Researcher: The site on this DUF448 domain-containing protein from Auritidibacter mixes greasy side chains, charged ones and exposed loop backbone. How does a nanobody satisfy all of them at once?

The target is: MGSRLPVRTCIGCRAQQETPNLVRCACDMTADTRFVVVDWQRKLPGRGAWIHPNTQCVRRAVKSGAFHRAFRTRVNAESLRAVEAEFSKVLGELNQGQESGSKI

The starting nanobody, numbered sequentially like the target, is: DVQLQESGGGLVQAGGSLRLSCAASGSISSSAIAGWWRQAPGKEREFVARIILRRITDLADSVKGRFTISIDSAENTLALQMNRLKPEDTAVYYCFAGTLTQYWGQGTQVTVSS

Structure prediction before any mutation:
Amino acid sequence: MGSRLPVRTCIGCRAQQETPNLVRCACDMTADTRFVVVDWQRKLPGRGAWIHPNTQCVRRAVKSGAFHRAFRTRVNAESLRAVEAEFSKVLGELNQGQESGSKI
Amino acid sequence: DVQLQESGGGLVQAGGSLRLSCAASGSISSSAIAGWWRQAPGKEREFVARIILRRITDLADSVKGRFTISIDSAENTLALQMNRLKPEDTAVYYCFAGTLTQYWGQGTQVTVSS
């Protein structure tokens, strides 16, 4: 049994990173919907794609068709917009949290 | 360039608790991912816990329910609360943080005696 963490390629910028440095997105390949979701805790079954949690990498991956290539299927386009929106929302909240409410 | 320094390690009996802290020279809250790795003698390093975008926590199965990760923005520190410690938790614990480039601390020893 190995304790070494896998190395994955960010589908946005193509840099290699150990998986704790990337976020997983999942697609249930057995489902007709082919929805892509963000799998923050690496719990979901199915094929995974790995990406840096920043707007540049996410936008590049969506625009370049990287999710379709990573999952080797045409994935649901609306779910890709939802993935992009989810990252944008969380990143926007991080910036606001730094300014207004992070103190204890 | 972010410099990281761990503290709070030490010797504790099994069943006990310990709180590790990781201080950062830059804003820890601006890191996209911050977390903890550990390495026991003679073993490969092992993921312990991470916090993603200050909101979402992800813990290794071996520590779920026992460890909690958090960011204290006022102190600019990353914390790992470790409860119900076991001898197999004995390791050097390293913090990491960053966005595209990941920065590493020097490590702090945690020893859990039976």
């Amino acid at each position: 049994m190995g304790s070494r963490l896998p190395v994955r390629t960010c589908i946005g910028c193509r840099a290699q990173q150990e998986t704790p440095n990337l976020v997983r997105c999942a697609c249930d390949m057995t489902a007709d919907t082919r929805f892509v979701v963000v799998d923050w805790q690496r719990k979901l079954p199915g094929r995974g794609a790995w990406i840096h949690p920043n707007t540049q990498c996410v936008r590049r991956a969506v625009k370049s068709g990287a999710f379709h290539r990573a999952f080797r299927t045409r994935v649901n386009a609306e779910s890709l917009r939802a993935v992009e929106a989810e990252f944008s929302k969380v990143l926007g909240e991080l910036n606001q949290g730094q300014e207004s409410g992070s103190k204890i | 360039d972010v410099q990281l320094q761990e503290s709070g390690g030490g010797l504790v009996q099994a069943g006990g608790s310990l709180r590790l802290s990781c201080a950062a020279s830059g804003s820890i809250s601006s890191s996209a991912i911050a977390g903890w790795w550990r390495q026991a003698p003679g073993k490969e390093r092992e993921f312990v816990a991470r916090i993603i975008l200050r909101r979402i926590t992800d813990l290794a199965d071996s520590v779920k329910g026992r460890f909690t990760i958090s960011i204290d923005s006022a102190e600019n520190t990353l914390a790992l609360q470790m409860n119900r410690l076991k001898p197999e938790d004995t390791a050097v614990y390293y913090c990491f943080a960053g966005t595209l480039t990941q920065y590493w601390g020097q490590g702090t020893q945690v020893t859990v005696s039976s």

Modeller: Every structure and outcome here is computed, not measured. Mutations are all in the nanobody, and each candidate is compared with the reference, the best design so far.

Researcher: Is predicted binding diminished with I33F+I56Q?

Modeller: Yes, sharply, and no reliable complex emerges. In the reference, I33 in CDR1 rests on target N21, L22 and P53, and I56 in CDR2 on target W40. Extra bulk at 33 or polarity at 56 could be responsible.

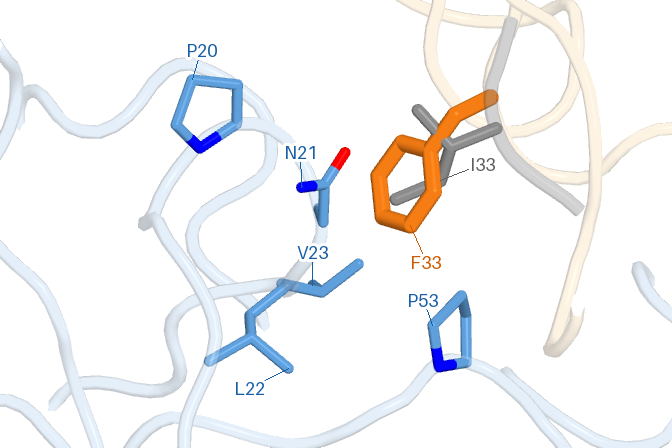
I33F near target N21, L22 and P53, with the old side chain gray, the new one orange and the target blue. Only one of the repeated predictions is pictured each time, with dashes for its possible hydrogen bonds; the discussion ignores those that don't recur across predictions.

Researcher: Claim: R50V+I52R+I56L binds about as well as the reference. True or false?

Modeller: False; it is predicted to bind far worse, with no dependable pose. R50 in CDR2 hydrogen-bonds to the target backbone at T19, P20 and L22, which valine's side chain cannot do. Arginine at 52 also brings charge to where isoleucine meets target V23 and W40.

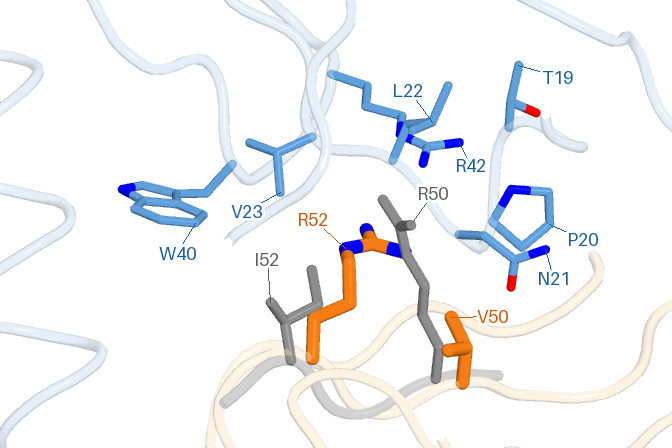
R50V and I52R beside target T19, P20, L22, V23 and W40.

Researcher: Is R50W+L53M+Q102S expected to enhance or reduce affinity?

Modeller: To reduce it greatly, leaving the pose uncertain. R50's backbone bonds are again at stake. So are the contacts of CDR2's L53 with target W40, P53, V90 and L91, and of CDR3's Q102 with target N21.

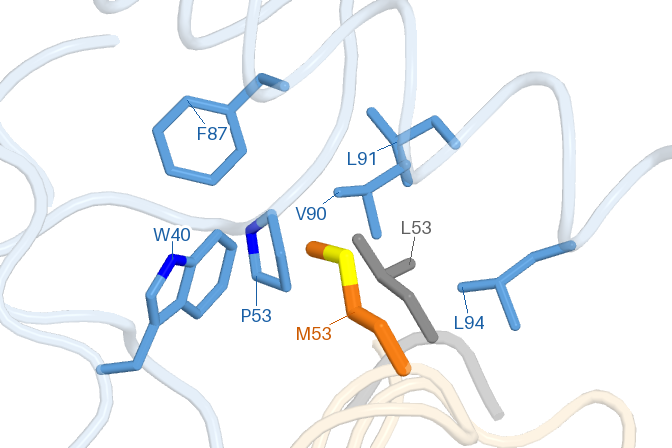
L53M among target W40, P53, V90 and L91.

Researcher: Statement: I33Q+F96L would impair recognition. True?

Modeller: True, severely, in a prediction that settles on no pose. Glutamine makes I33's greasy contact polar, and leucine removes a CDR3 ring that grazes target P20 and N21. Their effects cannot be separated.

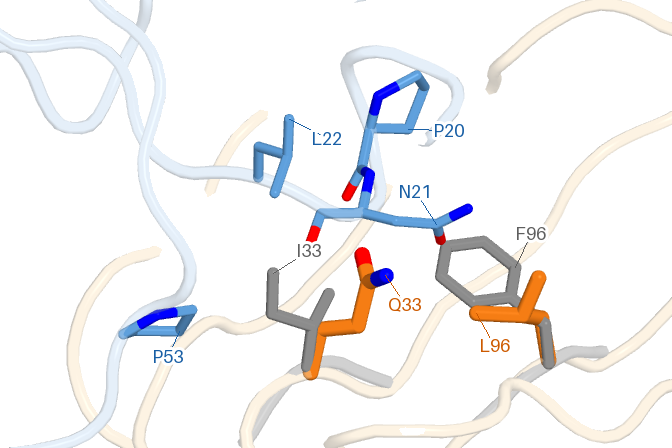
I33Q and F96L laid onto the reference pose, near target P20, N21, L22 and P53.

Researcher: Does I52Q+L59H diminish binding?

Modeller: Yes, predicted binding falls steeply and the placement is unreliable. L59 in CDR2 only brushes target R42, so the likelier cause is an amide at 52 facing the target's hydrophobic V23 and W40.

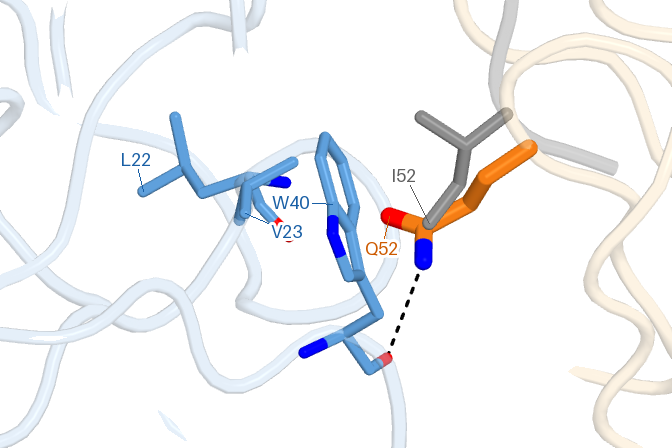
I52Q beside target L22, V23 and W40.

Researcher: Claim: I56R and the reference bind about equally.

Modeller: False; the candidate is modelled as far worse, without a credible complex. This mutation stands alone, so position 56 matters. Presumably a long, charged side chain cannot replace isoleucine's compact contact with target W40.

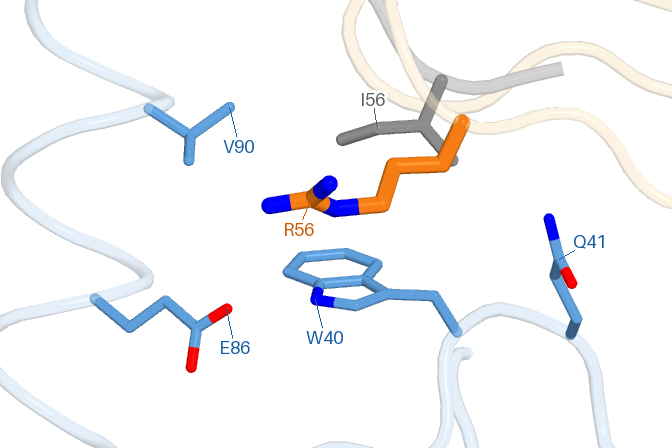
I56R near target W40, Q41, E86 and V90.

Researcher: Should I56L+F96H raise or lower affinity?

Modeller: It is expected to lower it greatly, with no clear pose. Leucine keeps the greasiness beside target W40 but branches differently, while histidine puts a more polar ring near target P20 and N21. Either could be costly.

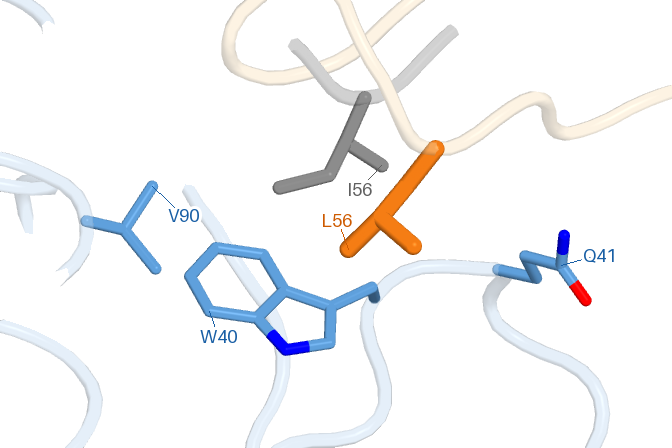
I56L near target W40, Q41 and V90.

Researcher: Would R54N+D58I impair recognition?

Modeller: Yes, heavily; the predicted complex loses definition. In CDR2, R54 lies against target L94, while D58 touches target Q41 and forms a salt bridge with target R42. Isoleucine cannot make that bridge, a plausible cause.

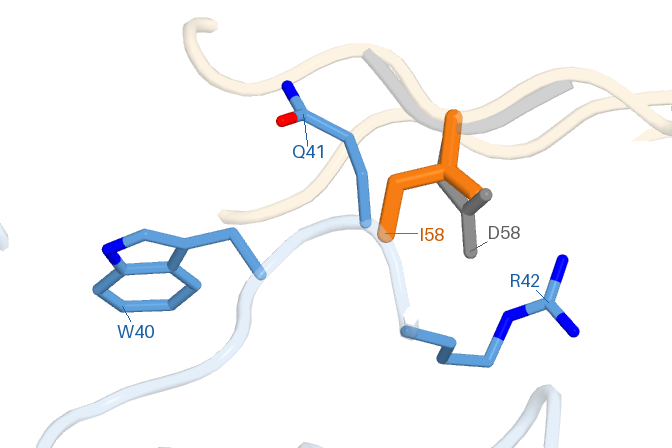
D58I laid onto the reference pose, beside target W40, Q41 and R42.

Researcher: Is binding diminished with I33V+Q102R?

Modeller: Yes, drastically in the prediction, which offers no trustworthy pose. Both original residues touch target N21. Valine shortens one contact and arginine adds length and charge to the other, but neither is isolated.

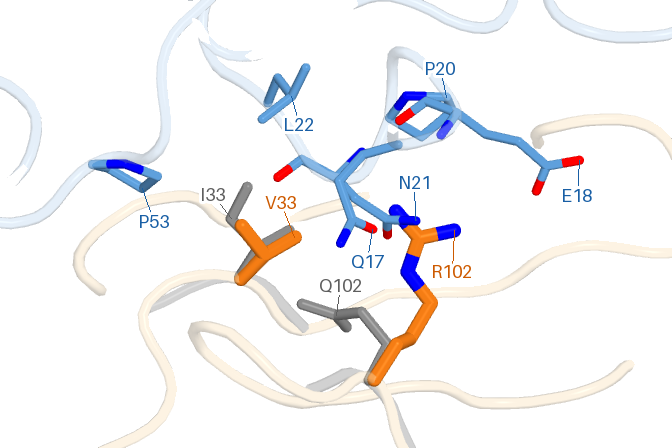
Q102R and I33V laid onto the reference pose, near target Q17, N21, L22 and P53.

Researcher: Claim: R54L+F96W binds about as well as the reference.

Modeller: False; it is predicted to bind better and becomes the reference. Leucine keeps the contact with target L94 without burying a charge, and tryptophan settles on target P20, which phenylalanine only grazed. Either may help. Elsewhere, nanobody Q102 gains a hydrogen bond to target Q17, while R50 loses its bond to target T19.

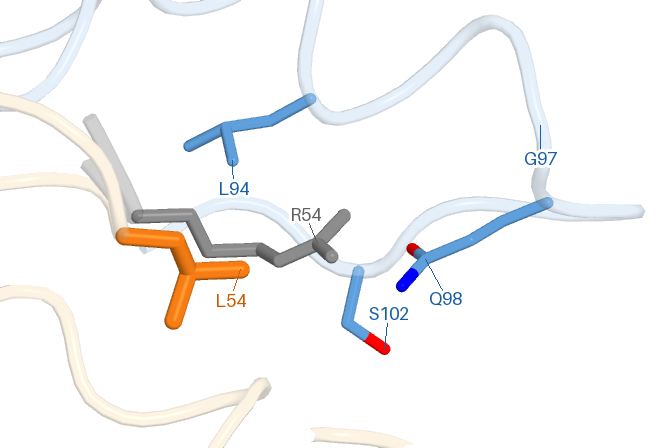
R54L beside target L94.

Researcher: Is I52L expected to be enhancing or reducing?

Modeller: Strongly reducing, with no reliable complex. I52 now nestles against target V23, W40 and P53. Leucine has the same size and similar greasiness, so shape appears to matter here too.

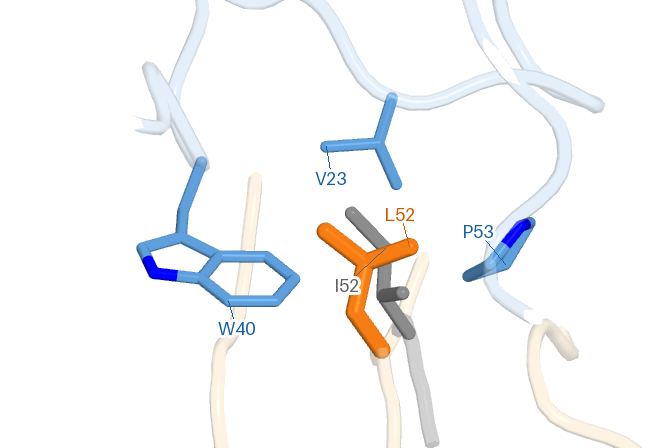
I52L against target V23, W40 and P53.

Researcher: Statement: R50T+I56L would impair recognition. True?

Modeller: True, the predicted loss is large and the pose unresolved. Threonine is probably too short for R50's bonds to the backbone of target P20 and L22. Leucine also reshapes I56's contact with target W40 and, now, V90.

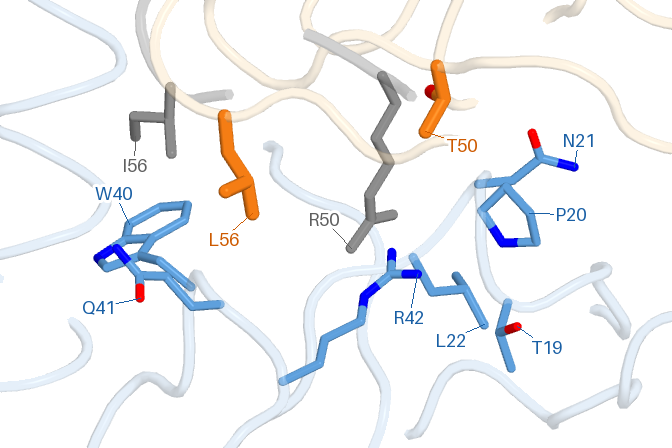
R50T and I56L near target P20, L22 and W40.

Researcher: Does T99S diminish binding?

Modeller: No, predicted binding is greatly enhanced, and this becomes the reference. T99 in CDR3 only skims target Q17, N21 and H52, whereas serine hydrogen-bonds to the backbone of N21. Dropping threonine's methyl branch may free the hydroxyl to reach it.

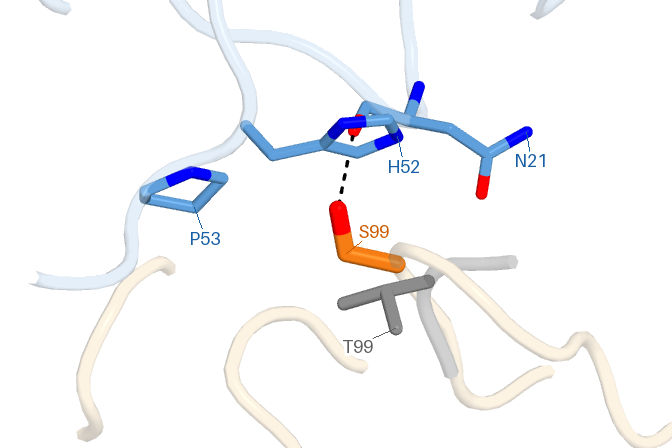
T99S near target N21, H52 and P53.

Researcher: Claim: A34V+L53G+S99D and the reference bind about equally.

Modeller: False; the candidate is predicted to bind better, and all three mutations carry forward. Aspartate trades serine's bond for contact with target H52 and a hydrogen bond to target N54. Position 34 in CDR1 has no steady target contact before or after. Glycine gives up L53's hydrophobic packing and merely brushes target V90. The new bond may contribute, but the contacts do not explain why that loss is tolerated.

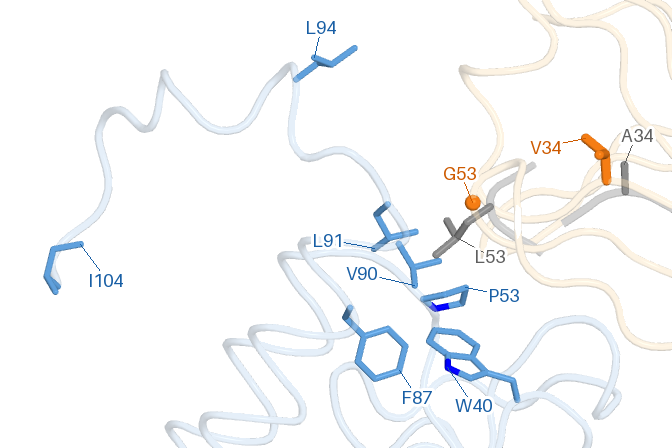
L53G and A34V, with target W40, P53, V90 and L91.

Researcher: Should R50H+D58E strengthen or weaken binding?

Modeller: It is expected to weaken it greatly, leaving no firm pose. Histidine lacks arginine's reach toward the backbone of target P20 and L22. Glutamate keeps D58's charge, but its extra length may misalign the bridge to target R42.

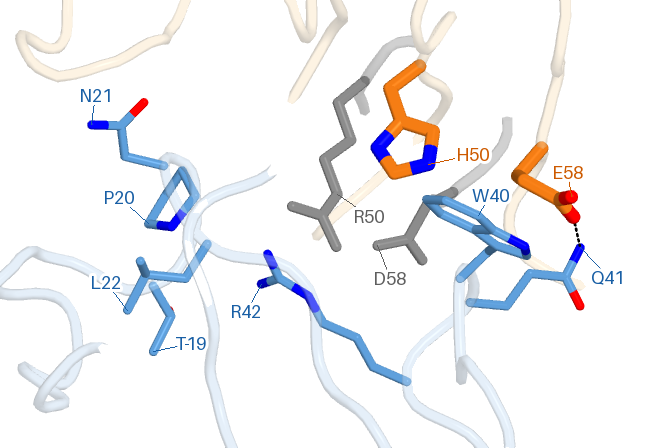
R50H and D58E near target P20, L22, Q41 and R42.

Researcher: Would R50L+G53M+R55Y impair recognition?

Modeller: Yes, markedly, with no convincing complex predicted. G53 and its CDR2 neighbour R55 make only glancing contact, with target V90 and K89 respectively. Losing R50's hydrogen bonds is the natural suspect, though added bulk could also interfere.

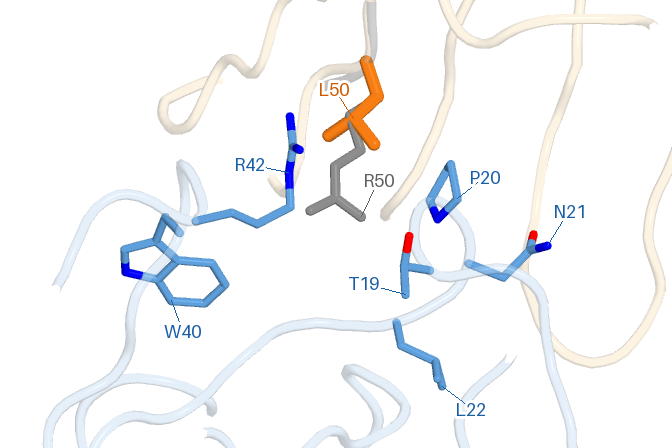
R50L laid onto the reference pose, near target P20, L22 and R42.

Researcher: Is binding diminished with I52T+R55D+L100M?

Modeller: Yes, it is computed to be far weaker, with an uncertain pose. Threonine brings a hydroxyl to I52's greasy patch, and aspartate reverses the charge near target K89. L100 in CDR3 bonds to target Q17 through its own backbone, which methionine could in principle preserve. Position 52 seems the likeliest cause.

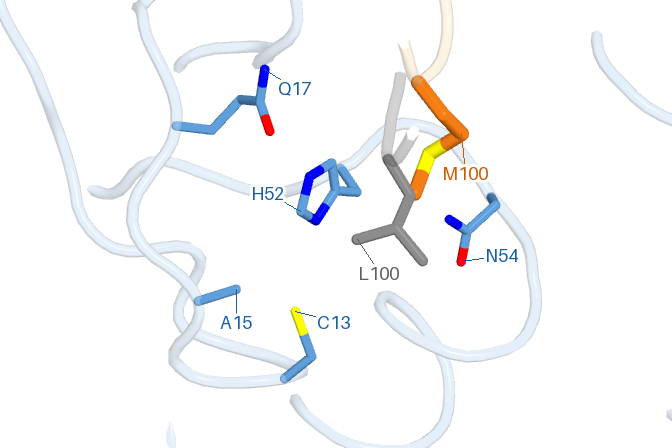
L100M near target C13, Q17 and H52.

Researcher: Claim: W96F+L100K binds about as well as the reference.

Modeller: False; it is predicted to bind worse, though it keeps a pose. W96 by now lies on target P20 and N21 and hydrogen-bonds to N21, while phenylalanine, lacking the ring NH, only grazes N21. Lysine contacts target C13 and H52, but the backbone bond to target Q17 disappears. A new bond from nanobody Q102 to target N21 apparently does not compensate.

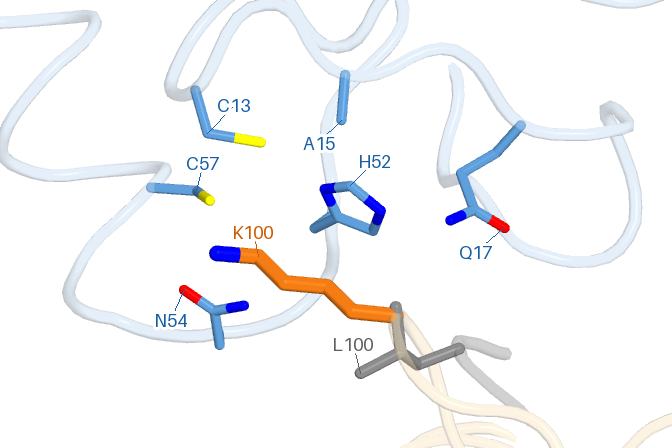
L100K near target C13, Q17 and H52.

Researcher: Which design is best overall?

Modeller: The one carrying A34V+L53G+R54L+F96W+T99D, with a confidently modelled interface and far better predicted binding than the start.

Its sequence is: DVQLQESGGGLVQAGGSLRLSCAASGSISSSAIVGWWRQAPGKEREFVARIIGLRITDLADSVKGRFTISIDSAENTLALQMNRLKPEDTAVYYCWAGDLTQYWGQGTQVTVSS

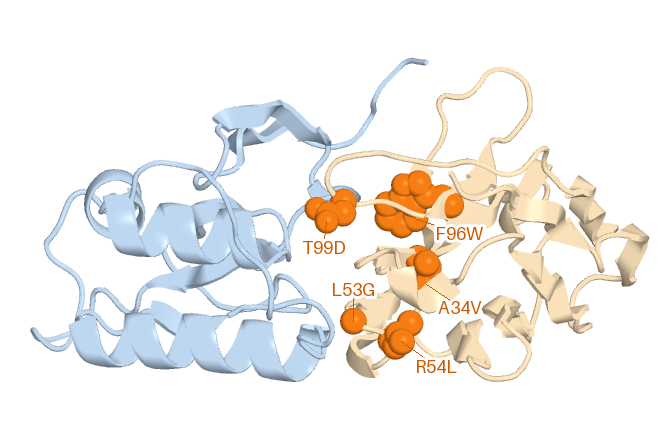
The final complex, with the target pale blue, the nanobody pale orange and side chains that differ from the start as orange spheres.

Researcher: What does this target want from a binder?

Modeller: The predictions favor a precisely shaped hydrophobic contact around target W40, made by nanobody I52 and I56. They also favor keeping R50 for the backbone of target P20 and L22, D58 for the salt bridge to target R42, and I33 against target N21 and P53. Those three change only alongside other mutations, so their case is less direct.

In CDR3, the predictions favor tryptophan at 96 over target P20 and N21, and a small hydrogen-bonding side chain without threonine's branch at 99, either serine or, in the final combination, aspartate. L100 and Q102 add hydrogen bonds to target Q17. Position 54 accepts leucine, and 53 can do without a large side chain.

The changes to avoid are charge or polarity at 52 and 56, even the mild swap to leucine at 52, and replacements that give up R50's hold on the target backbone.